# Mutating a nanobody against a bacterial YbaB/EbfC protein

The starting design is a nanobody modelled against a largely helical surface of a bacterial DNA-binding protein from the YbaB/EbfC family.

Target sequence: MKMFGNLKQIMEAKAKIDKMQKELKNTRIEESGMDGKIKVIVNGTGEVIDIKLSEEIFKVQDIKKIEKTIVNLINSAQKKAQQQSLQKMQELLKDLPPEVRKQLGI

Starting nanobody: EVQLVESGGGVVQPGGSLRLSCVASRIGFGYLIMAWYRQTPGNQRDWLATIIPGMPDNYADSVKGRFTVSRDNAKNTVYLQMNSLRPEDTALYYCRDAFYDYWGQGTLVTVSS

Structure prediction before any mutation:
Amino acid sequence: MKMFGNLKQIMEAKAKIDKMQKELKNTRIEESGMDGKIKVIVNGTGEVIDIKLSEEIFKVQDIKKIEKTIVNLINSAQKKAQQQSLQKMQELLKDLPPEVRKQLGI
Amino acid sequence: EVQLVESGGGVVQPGGSLRLSCVASRIGFGYLIMAWYRQTPGNQRDWLATIIPGMPDNYADSVKGRFTVSRDNAKNTVYLQMNSLRPEDTALYYCRDAFYDYWGQGTLVTVSS
């Protein structure tokens, strides 16, 4: 009965998944635009954490350009977060036995 | 936080087909490992299929060749195409975000002869 033989592997895989979840939430990915006047920060899950504008942004007299830049920076940061998280997940999963993956539903 | 809503369940004859949908509210801010499960009364939820971007889809032996999982990122939706349905496929079907362990409320599939 493989269930008892796999218990240690299941617990280790769950611990690695939990660790990865914490790492993703604590990771910060920053994109900047307009020569550093606009910065967007997301975490590893793609959640937007902060948007920072320098006071020099008031020299930019085109509010539509500012808005468009923010949208582009958010999209770019979220894409990087997705690529990073996918890479980490693939590395975690490549060595898991099929029975362990089945038990975790991954 | 992610909300998952399943739909597409119904009553179908043996040998028939159904396509289930699972709409996620916030797929676009990260990655999602999406899975389908089913449950009959008095039993634990059974894993059926998992879809992970960039990796081969994975299926339980009981549904391999009959069920196909897919996703449409533009619609934030994951699908379960169920073909050659059998009475033993009668169950409440759930989608799950397997990474964050979020579950939908389920959609009922009844295969009656």
């Amino acid at each position: 009965m493989k269930m008892f033989g796999n218990l240690k592997q299941i617990m280790e895989a769950k611990a690695k998944i939990d660790k990865m979840q914490k790492e993703l939430k604590n990771t910060r990915i920053e994109e900047s635009g307009m020569d550093g006047k606009i910065k967007v920060i997301v975490n590893g899950t793609g959640e937007v954490i902060d948007i920072k504008l320098s006071e020099e942004i008031f020299k930019v007299q085109d509010i539509k350009k500012i808005e468009k830049t923010i949208v582009n920076l958010i999209n770019s940061a979220q894409k990087k977060a997705q690529q990073q998280s996918l890479q980490k997940m693939q590395e975690l999963l490549k060595d898991l036995p099929p029975e362990v993956r089945k038990q975790l539903g991954i | 936080e992610v909300q998952l809503v399943e739909s597409g369940g119904g009553v179908v004859q043996p040998g028939g087909s159904l396509r289930l949908s699972c709409v996620a509210s916030r797929i676009g801010f990260g990655y999602l490992i999406m899975a389908w499960y089913r449950q009959t009364p008095g039993n634990q939820r059974d894993w059926l299929a998992t879809i992970i971007p960039g990796m081969p889809d994975n299926y339980a032996d009981s549904v391999k060749g009959r069920f196909t999982v897919s996703r449409d990122n533009a619609k934030n939706t994951v699908y379960l195409q169920m073909n050659s349905l059998r009475p033993e496929d009668t169950a409440l079907y759930y989608c799950r975000d397997a990474f964050y362990d979020y579950w939908g409320q389920g959609t009922l599939v009844t295969v009656s002869s």

In the binder's CDR3, F99 lies against target M20, L24 and M89, while Y100 meets target T45. Binder Y31, I33, P53 and M55 follow the target helix from Q82 to L93, and binder W47 and T50 hold the target's C-terminal end. Numbering is sequential along each chain, not an antibody scheme.

All structures and mutation effects here come from computation, not measurement. Each variant is compared with its parent, the best design so far.

## 1. G28N and Y31G

G28N with Y31G leaves predicted stability about the same, and the parent stays. N28 gains a contact with target Q78, while removing the ring at position 31 loses one with target Q82. The two changes may offset each other.

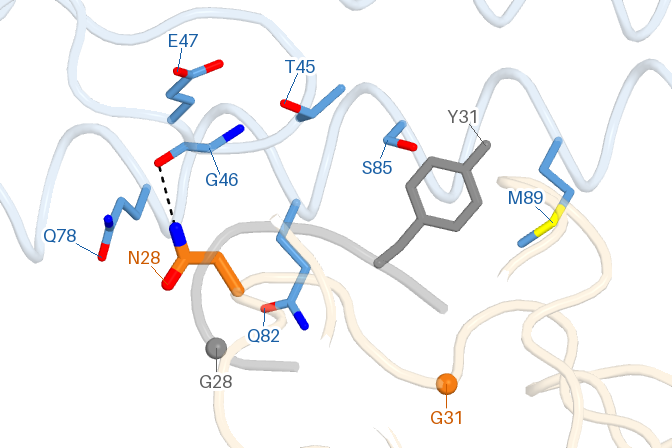
G28N and Y31G near target Q78 and Q82, with old side chains gray, new ones orange and target residues blue. These views use one predicted model apiece and draw its polar contacts as dashes; the text goes by what most predictions agree on, which may be fewer bonds.

## 2. T50I and F99Y

T50I with F99Y is predicted to destabilize the complex greatly. Isoleucine lacks the hydroxyl with which T50 can hydrogen-bond to the backbone of target G105, and tyrosine adds one where F99 meets a hydrophobic patch. Either could be costly, but the variant has no reliable placement to inspect.

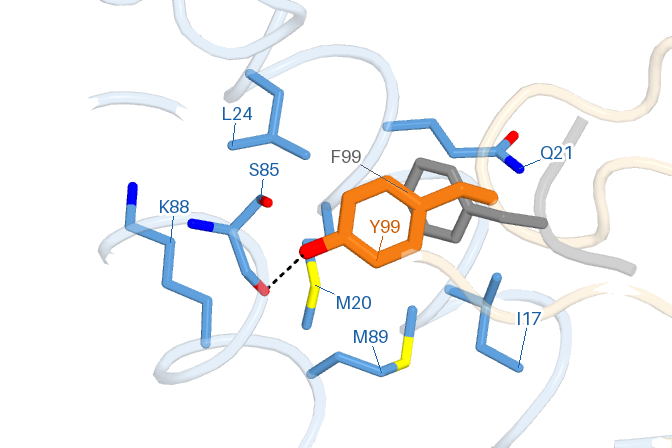
F99Y beside target M20, Q21, L24 and M89.

## 3. T50H

T50H is disfavored by the calculation. The parent's small threonine bonds to target G105 and rests against target I106. A bulkier imidazole may not reproduce that fit, although the new geometry is too uncertain to tell.

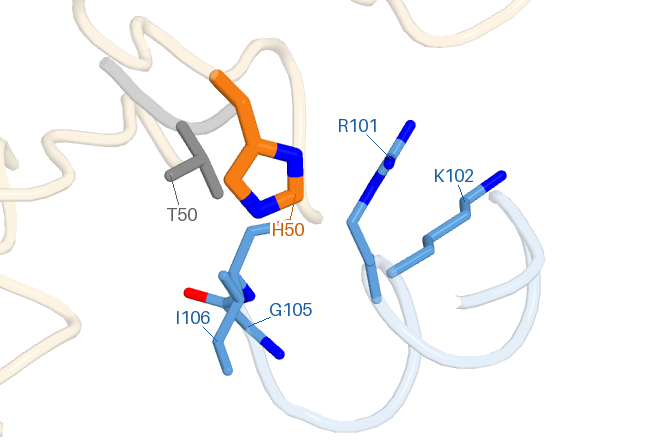
T50H beside target K102, G105 and I106.

## 4. Y31Q and M55S

Together, Y31Q and M55S are predicted to destabilize the complex. In the parent, Y31 touches target Q82 and M55 spans target Q90 and L93. Smaller, polar replacements plausibly offer less packing surface, but no dependable arrangement emerges to confirm this.

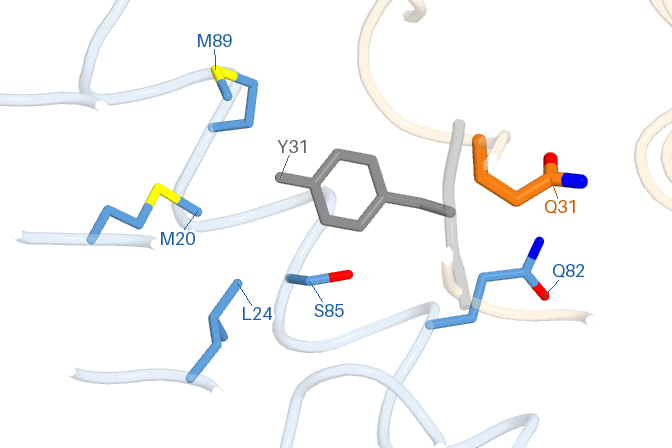
Y31Q with target Q82, S85 and M89.

## 5. F29V, Y31W and G54P

The calculation disfavors the combination of F29V, Y31W and G54P. Of the original residues, only Y31 makes a substantial contact, with target Q82. Proline in place of glycine could strain CDR2, but the variant's placement is uncertain and no single mutation can be blamed.

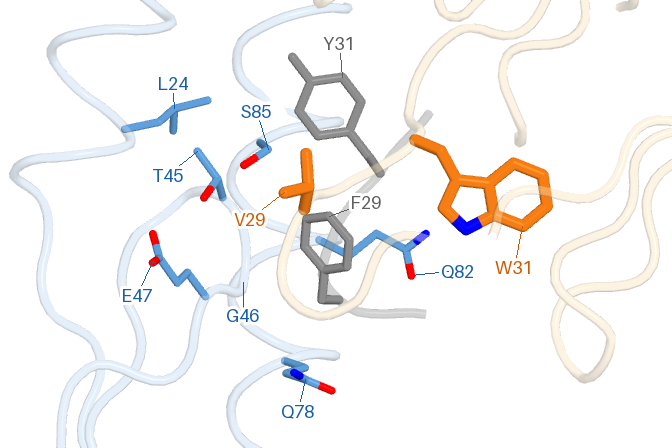
Y31W and F29V with target T45, G46 and Q82.

## 6. Y100V

Y100V is predicted to destabilize the complex. The parent's tyrosine leans on target T45, and a short, β-branched valine may not reach as far. This remains an inference, since the variant's contacts cannot be assigned reliably.

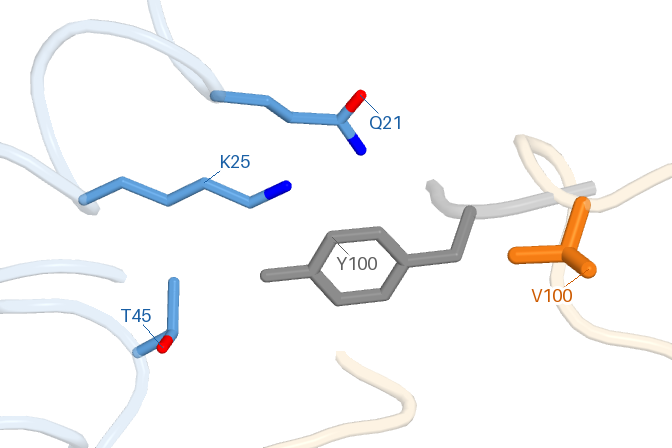
Y100V near target Q21, K25 and T45.

## 7. G28H

G28H is predicted to stabilize the complex and becomes the parent. Where glycine has no lasting contact, histidine lies against target Q78 and K79 and hydrogen-bonds to the backbone of target N75 and K79. Its own backbone bonds to target Q82. Farther away, binder Y100 gains hydrogen bonds to target G44 and S85, and binder D61 reaches target K102, suggesting that anchoring CDR1 helps seat the whole nanobody.

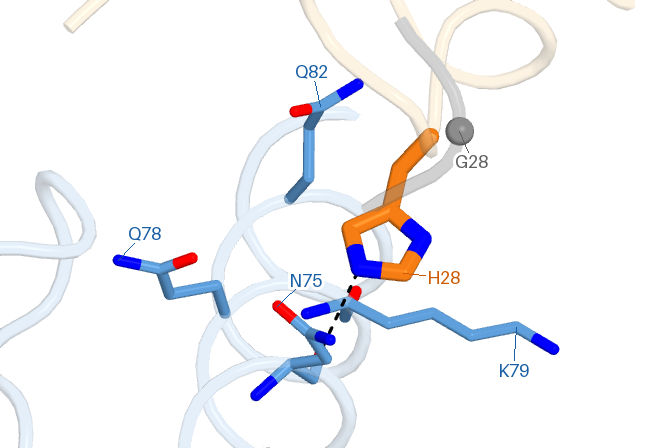
G28H with target N75, Q78, K79 and Q82, the old binder overlaid on the new pose.

## 8. Y59D

Y59D makes little predicted difference and is not kept. Both residues only graze target K102, so the added negative charge forms no salt bridge. That lysine also loses its contact with binder D61 and sits near the like charge of binder K64.

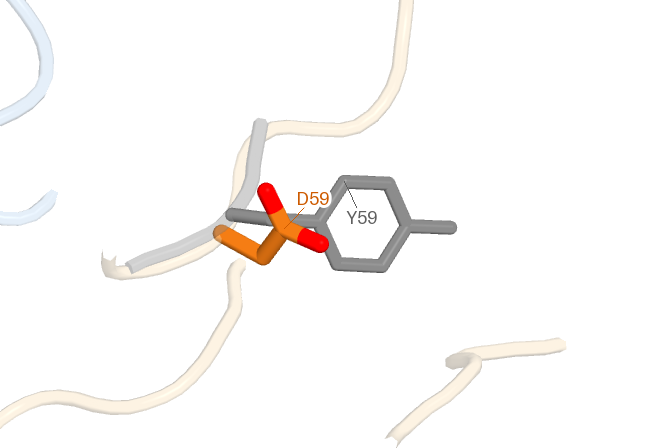
Y59D, with no target residue close enough to draw.

## 9. P53L, N58G and Y59I

Combining P53L, N58G and Y59I is strongly disfavored by the calculation. In the parent, P53 rests on target L86 and its backbone bonds to target Q90, whereas N58 and Y59 are peripheral. Losing the proline is therefore a plausible cause, though it is not isolated and the variant cannot be placed with confidence.

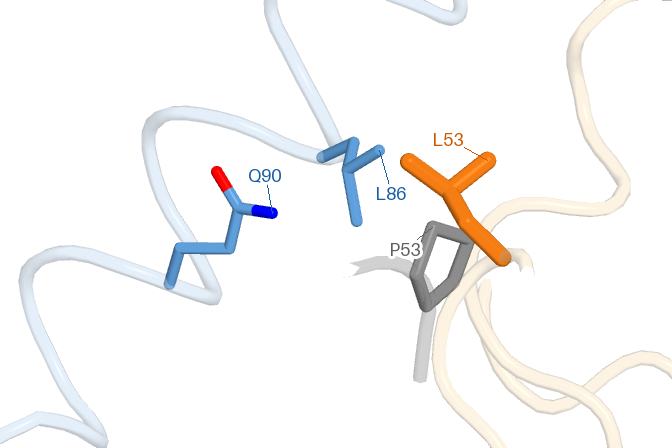
P53L near target L86 and Q90, the variant overlaid on the earlier design's pose.

## 10. M55L

M55L is roughly neutral in the calculation, so methionine stays. Leucine preserves the packing against target Q90 and L93 and adds target K94, while binder Y31 loses a hydrogen bond to target Q83. Either hydrophobic side chain appears adequate here.

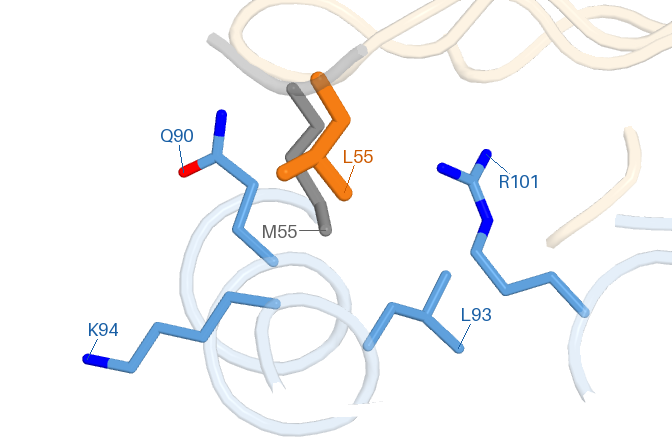
M55L beside target Q90, L93 and K94.

## 11. Y31S and Y59L

Y31S with Y59L is predicted to destabilize the complex. In this parent, Y31 covers target K79, Q82, Q83 and L86, and serine keeps none of those contacts. The nanobody shifts, and its H28 loses the bonds to target N75 and K79. Position 59 has little contact to give up, making the missing ring at 31 the likelier cause.

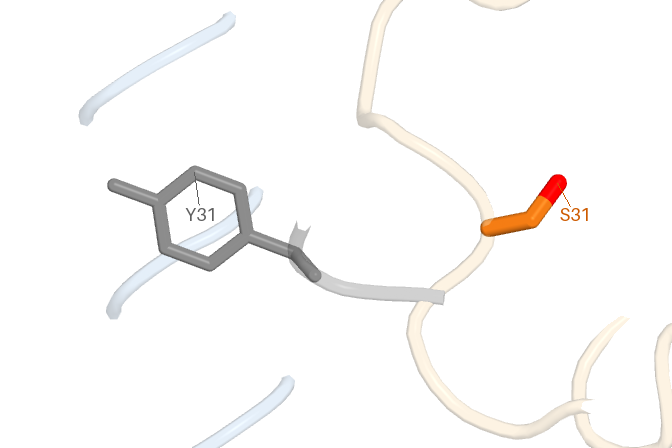
Y31S, the old binder overlaid on the new pose, with no target residue close enough to draw.

## 12. P53T

A large destabilization is predicted for P53T. Local contacts do not explain it, as threonine retains both the packing with target L86 and the backbone bond to target Q90. In CDR1, however, R26 loses its packing with target Q82 and H28 loses contacts with target N75 and Q78. The branched side chain may alter how the neighboring loops sit.

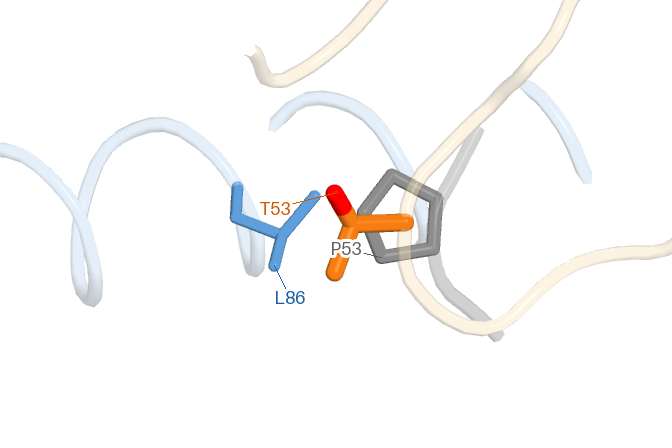
P53T beside target L86.

## 13. I52S and Y100L

The pair I52S and Y100L is disfavored by the calculation. S52 only brushes target I106, against which isoleucine fits closely. L100 retains just a faint contact with target T45 and cannot make tyrosine's hydrogen bonds to target G44 and S85. CDR1 also loses contacts, and either mutation could contribute.

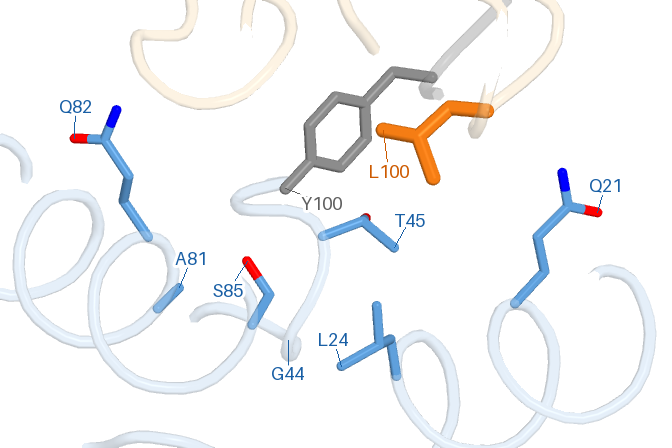
Y100L among target L24, G44, T45 and S85.

## 14. I27L and N58Q

I27L with N58Q is predicted to destabilize the complex. Leucine loses isoleucine's contact with target N75, while position 58 remains marginal. Binder D61 also loses its salt bridge to target K102, and binder W47 its hydrogen bond to target G105. Even conservative mutations can apparently disturb both ends of this interface.

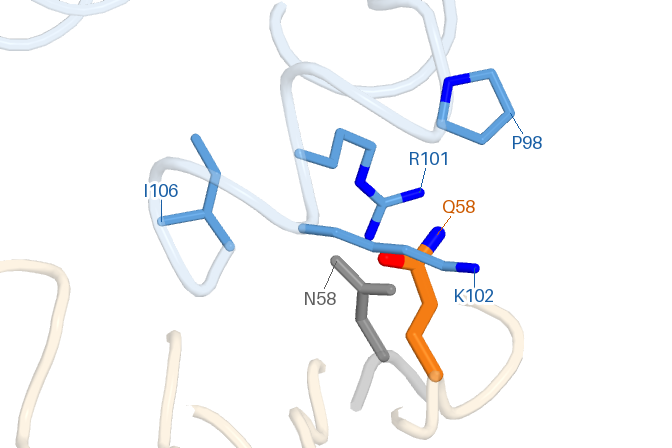
N58Q near target P98, R101, K102 and I106.

## 15. G30E and F99M

G30E with F99M is favored by the calculation, and both are carried forward. Methionine keeps phenylalanine's packing with target M20, L24, S85 and M89 and the backbone bond to target Q21. E30 has no persistent partner, and binder H28 and Y100 lose some interactions, so contacts alone do not explain the gain. Flexible methionine may fit the patch better, or glutamate may complement the target's lysines from a distance.

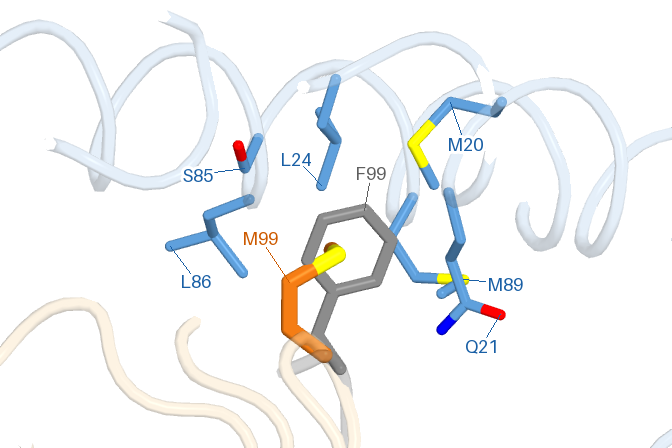
F99M among target M20, Q21, L24, S85 and M89.

## 16. R26V and M99N

The calculation disfavors R26V with M99N. Valine gives up arginine's hydrogen bond and packing with target Q82. Asparagine bonds to target S85 but abandons target M20, L24 and M89. A polar contact is probably poor compensation for that hydrophobic burial, though the two mutations' effects cannot be separated.

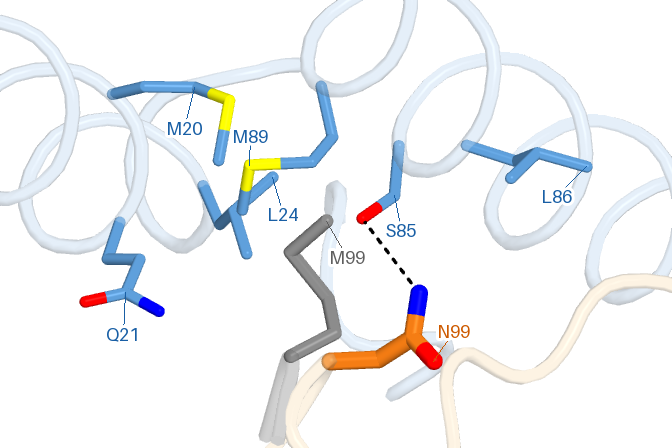
M99N among target M20, L24, S85 and M89.

## 17. Y100L

Y100L alone leaves predicted stability essentially unchanged and is not adopted. Leucine still meets target T45 but loses the contact with target L24 and the hydrogen bond to target S85. Tyrosine's hydroxyl thus seems dispensable in this parent. That casts suspicion on I52S in variant 13, although the parents differ.

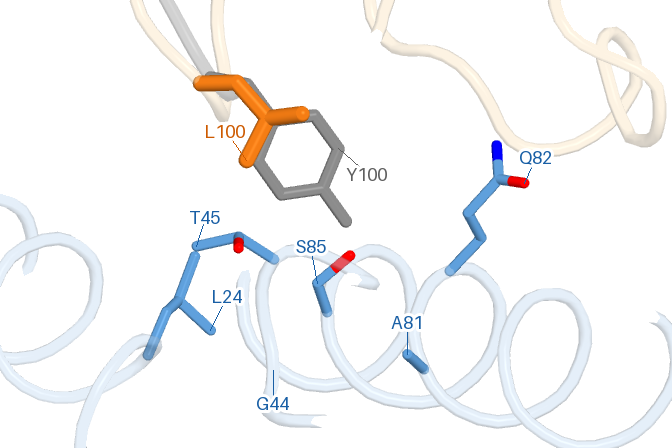
Y100L near target L24, T45 and S85.

## 18. H28G, A98P and Y100W

H28G, A98P and Y100W together are predicted to stabilize the complex, giving a new parent. Tryptophan loses the bond to target S85 but spreads across target Q21 and K25 as well as L24 and T45. P98 gives up a backbone bond to target Q21, though it may stiffen CDR3. Restoring G28 removes histidine's bonds, while neighboring I27 settles against target N75, Q78 and K79. Broader packing may outweigh the lost hydrogen bonds, but the credit belongs to the set.

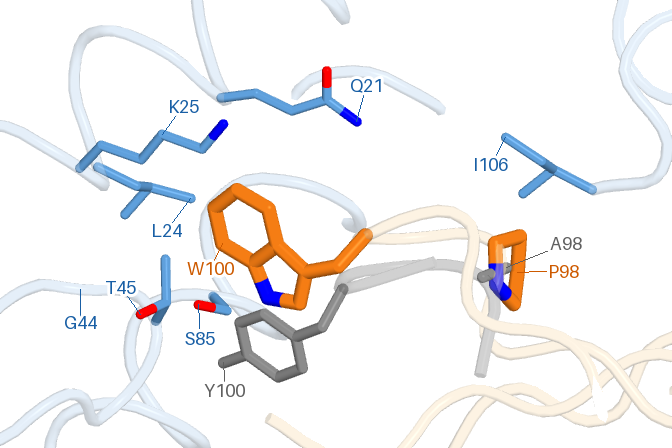
Y100W and A98P with target Q21, L24, K25, T45 and I106.

## 19. L32D and P53A

L32D with P53A is neither favored nor disfavored by the calculation, and the parent stays. D32 gains a hydrogen bond to target Q82 as binder R26 loses its own. A53 keeps the backbone bond to target Q90 but no longer rests on target L86. Alanine may be easier to accommodate than threonine or leucine, or D32 may mask its cost.

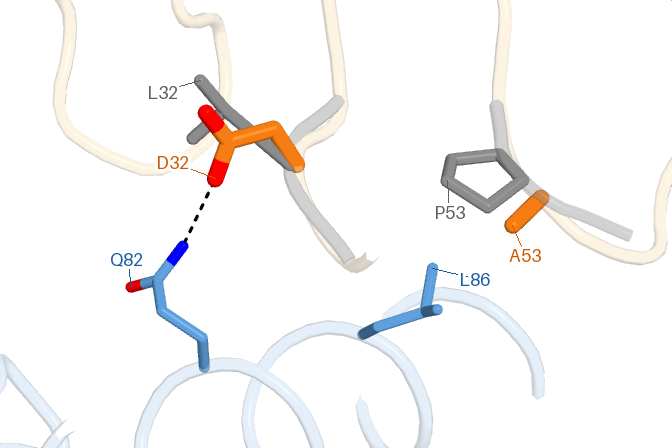
P53A and L32D near target Q82 and L86.

## The final design and what the target wants

The best design is variant 18, which differs from the start by G30E, A98P, F99M and Y100W. The calculation strongly favors it over the starting nanobody, and its interface is predicted with confidence.

Final nanobody: EVQLVESGGGVVQPGGSLRLSCVASRIGFEYLIMAWYRQTPGNQRDWLATIIPGMPDNYADSVKGRFTVSRDNAKNTVYLQMNSLRPEDTALYYCRDPMWDYWGQGTLVTVSS

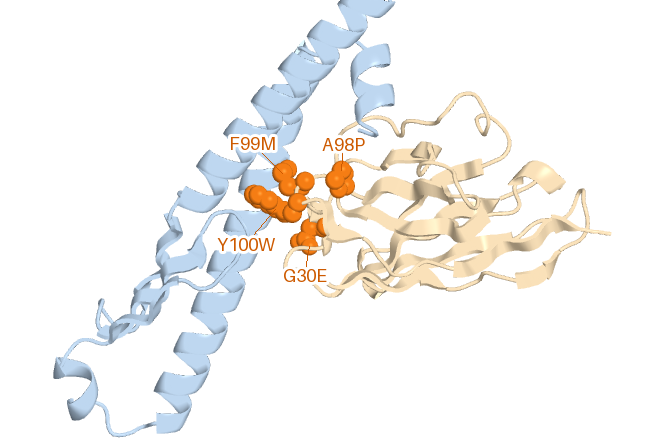
The final complex, with the target pale blue, the binder pale orange and side chains that differ from the start as orange spheres.

The predictions favor large hydrophobic side chains in CDR3: methionine at 99 against target M20 and M89, and tryptophan at 100 across target L24, K25 and T45. Along the target helix from N75 to L93, they favor a binder with isoleucine at 27 and 33, tyrosine at 31, proline at 53, and methionine or leucine at 55. CDR1 appears to benefit from a hold near target N75 and K79, which either H28 or I27 can supply.

At the target's C-terminal end, the favored design keeps W47 and T50 bonded to the backbone of target G105, with I52 against target I106. Binder E30 and D61 add modelled salt bridges to target K79 and K102, respectively.

The clearest mutations to avoid, each disfavored alone, are T50H, P53T and Y100V. Combined variants also suggest that the predictions disfavor small polar residues in place of the packing side chains at binder positions 31, 52, 55 and 99.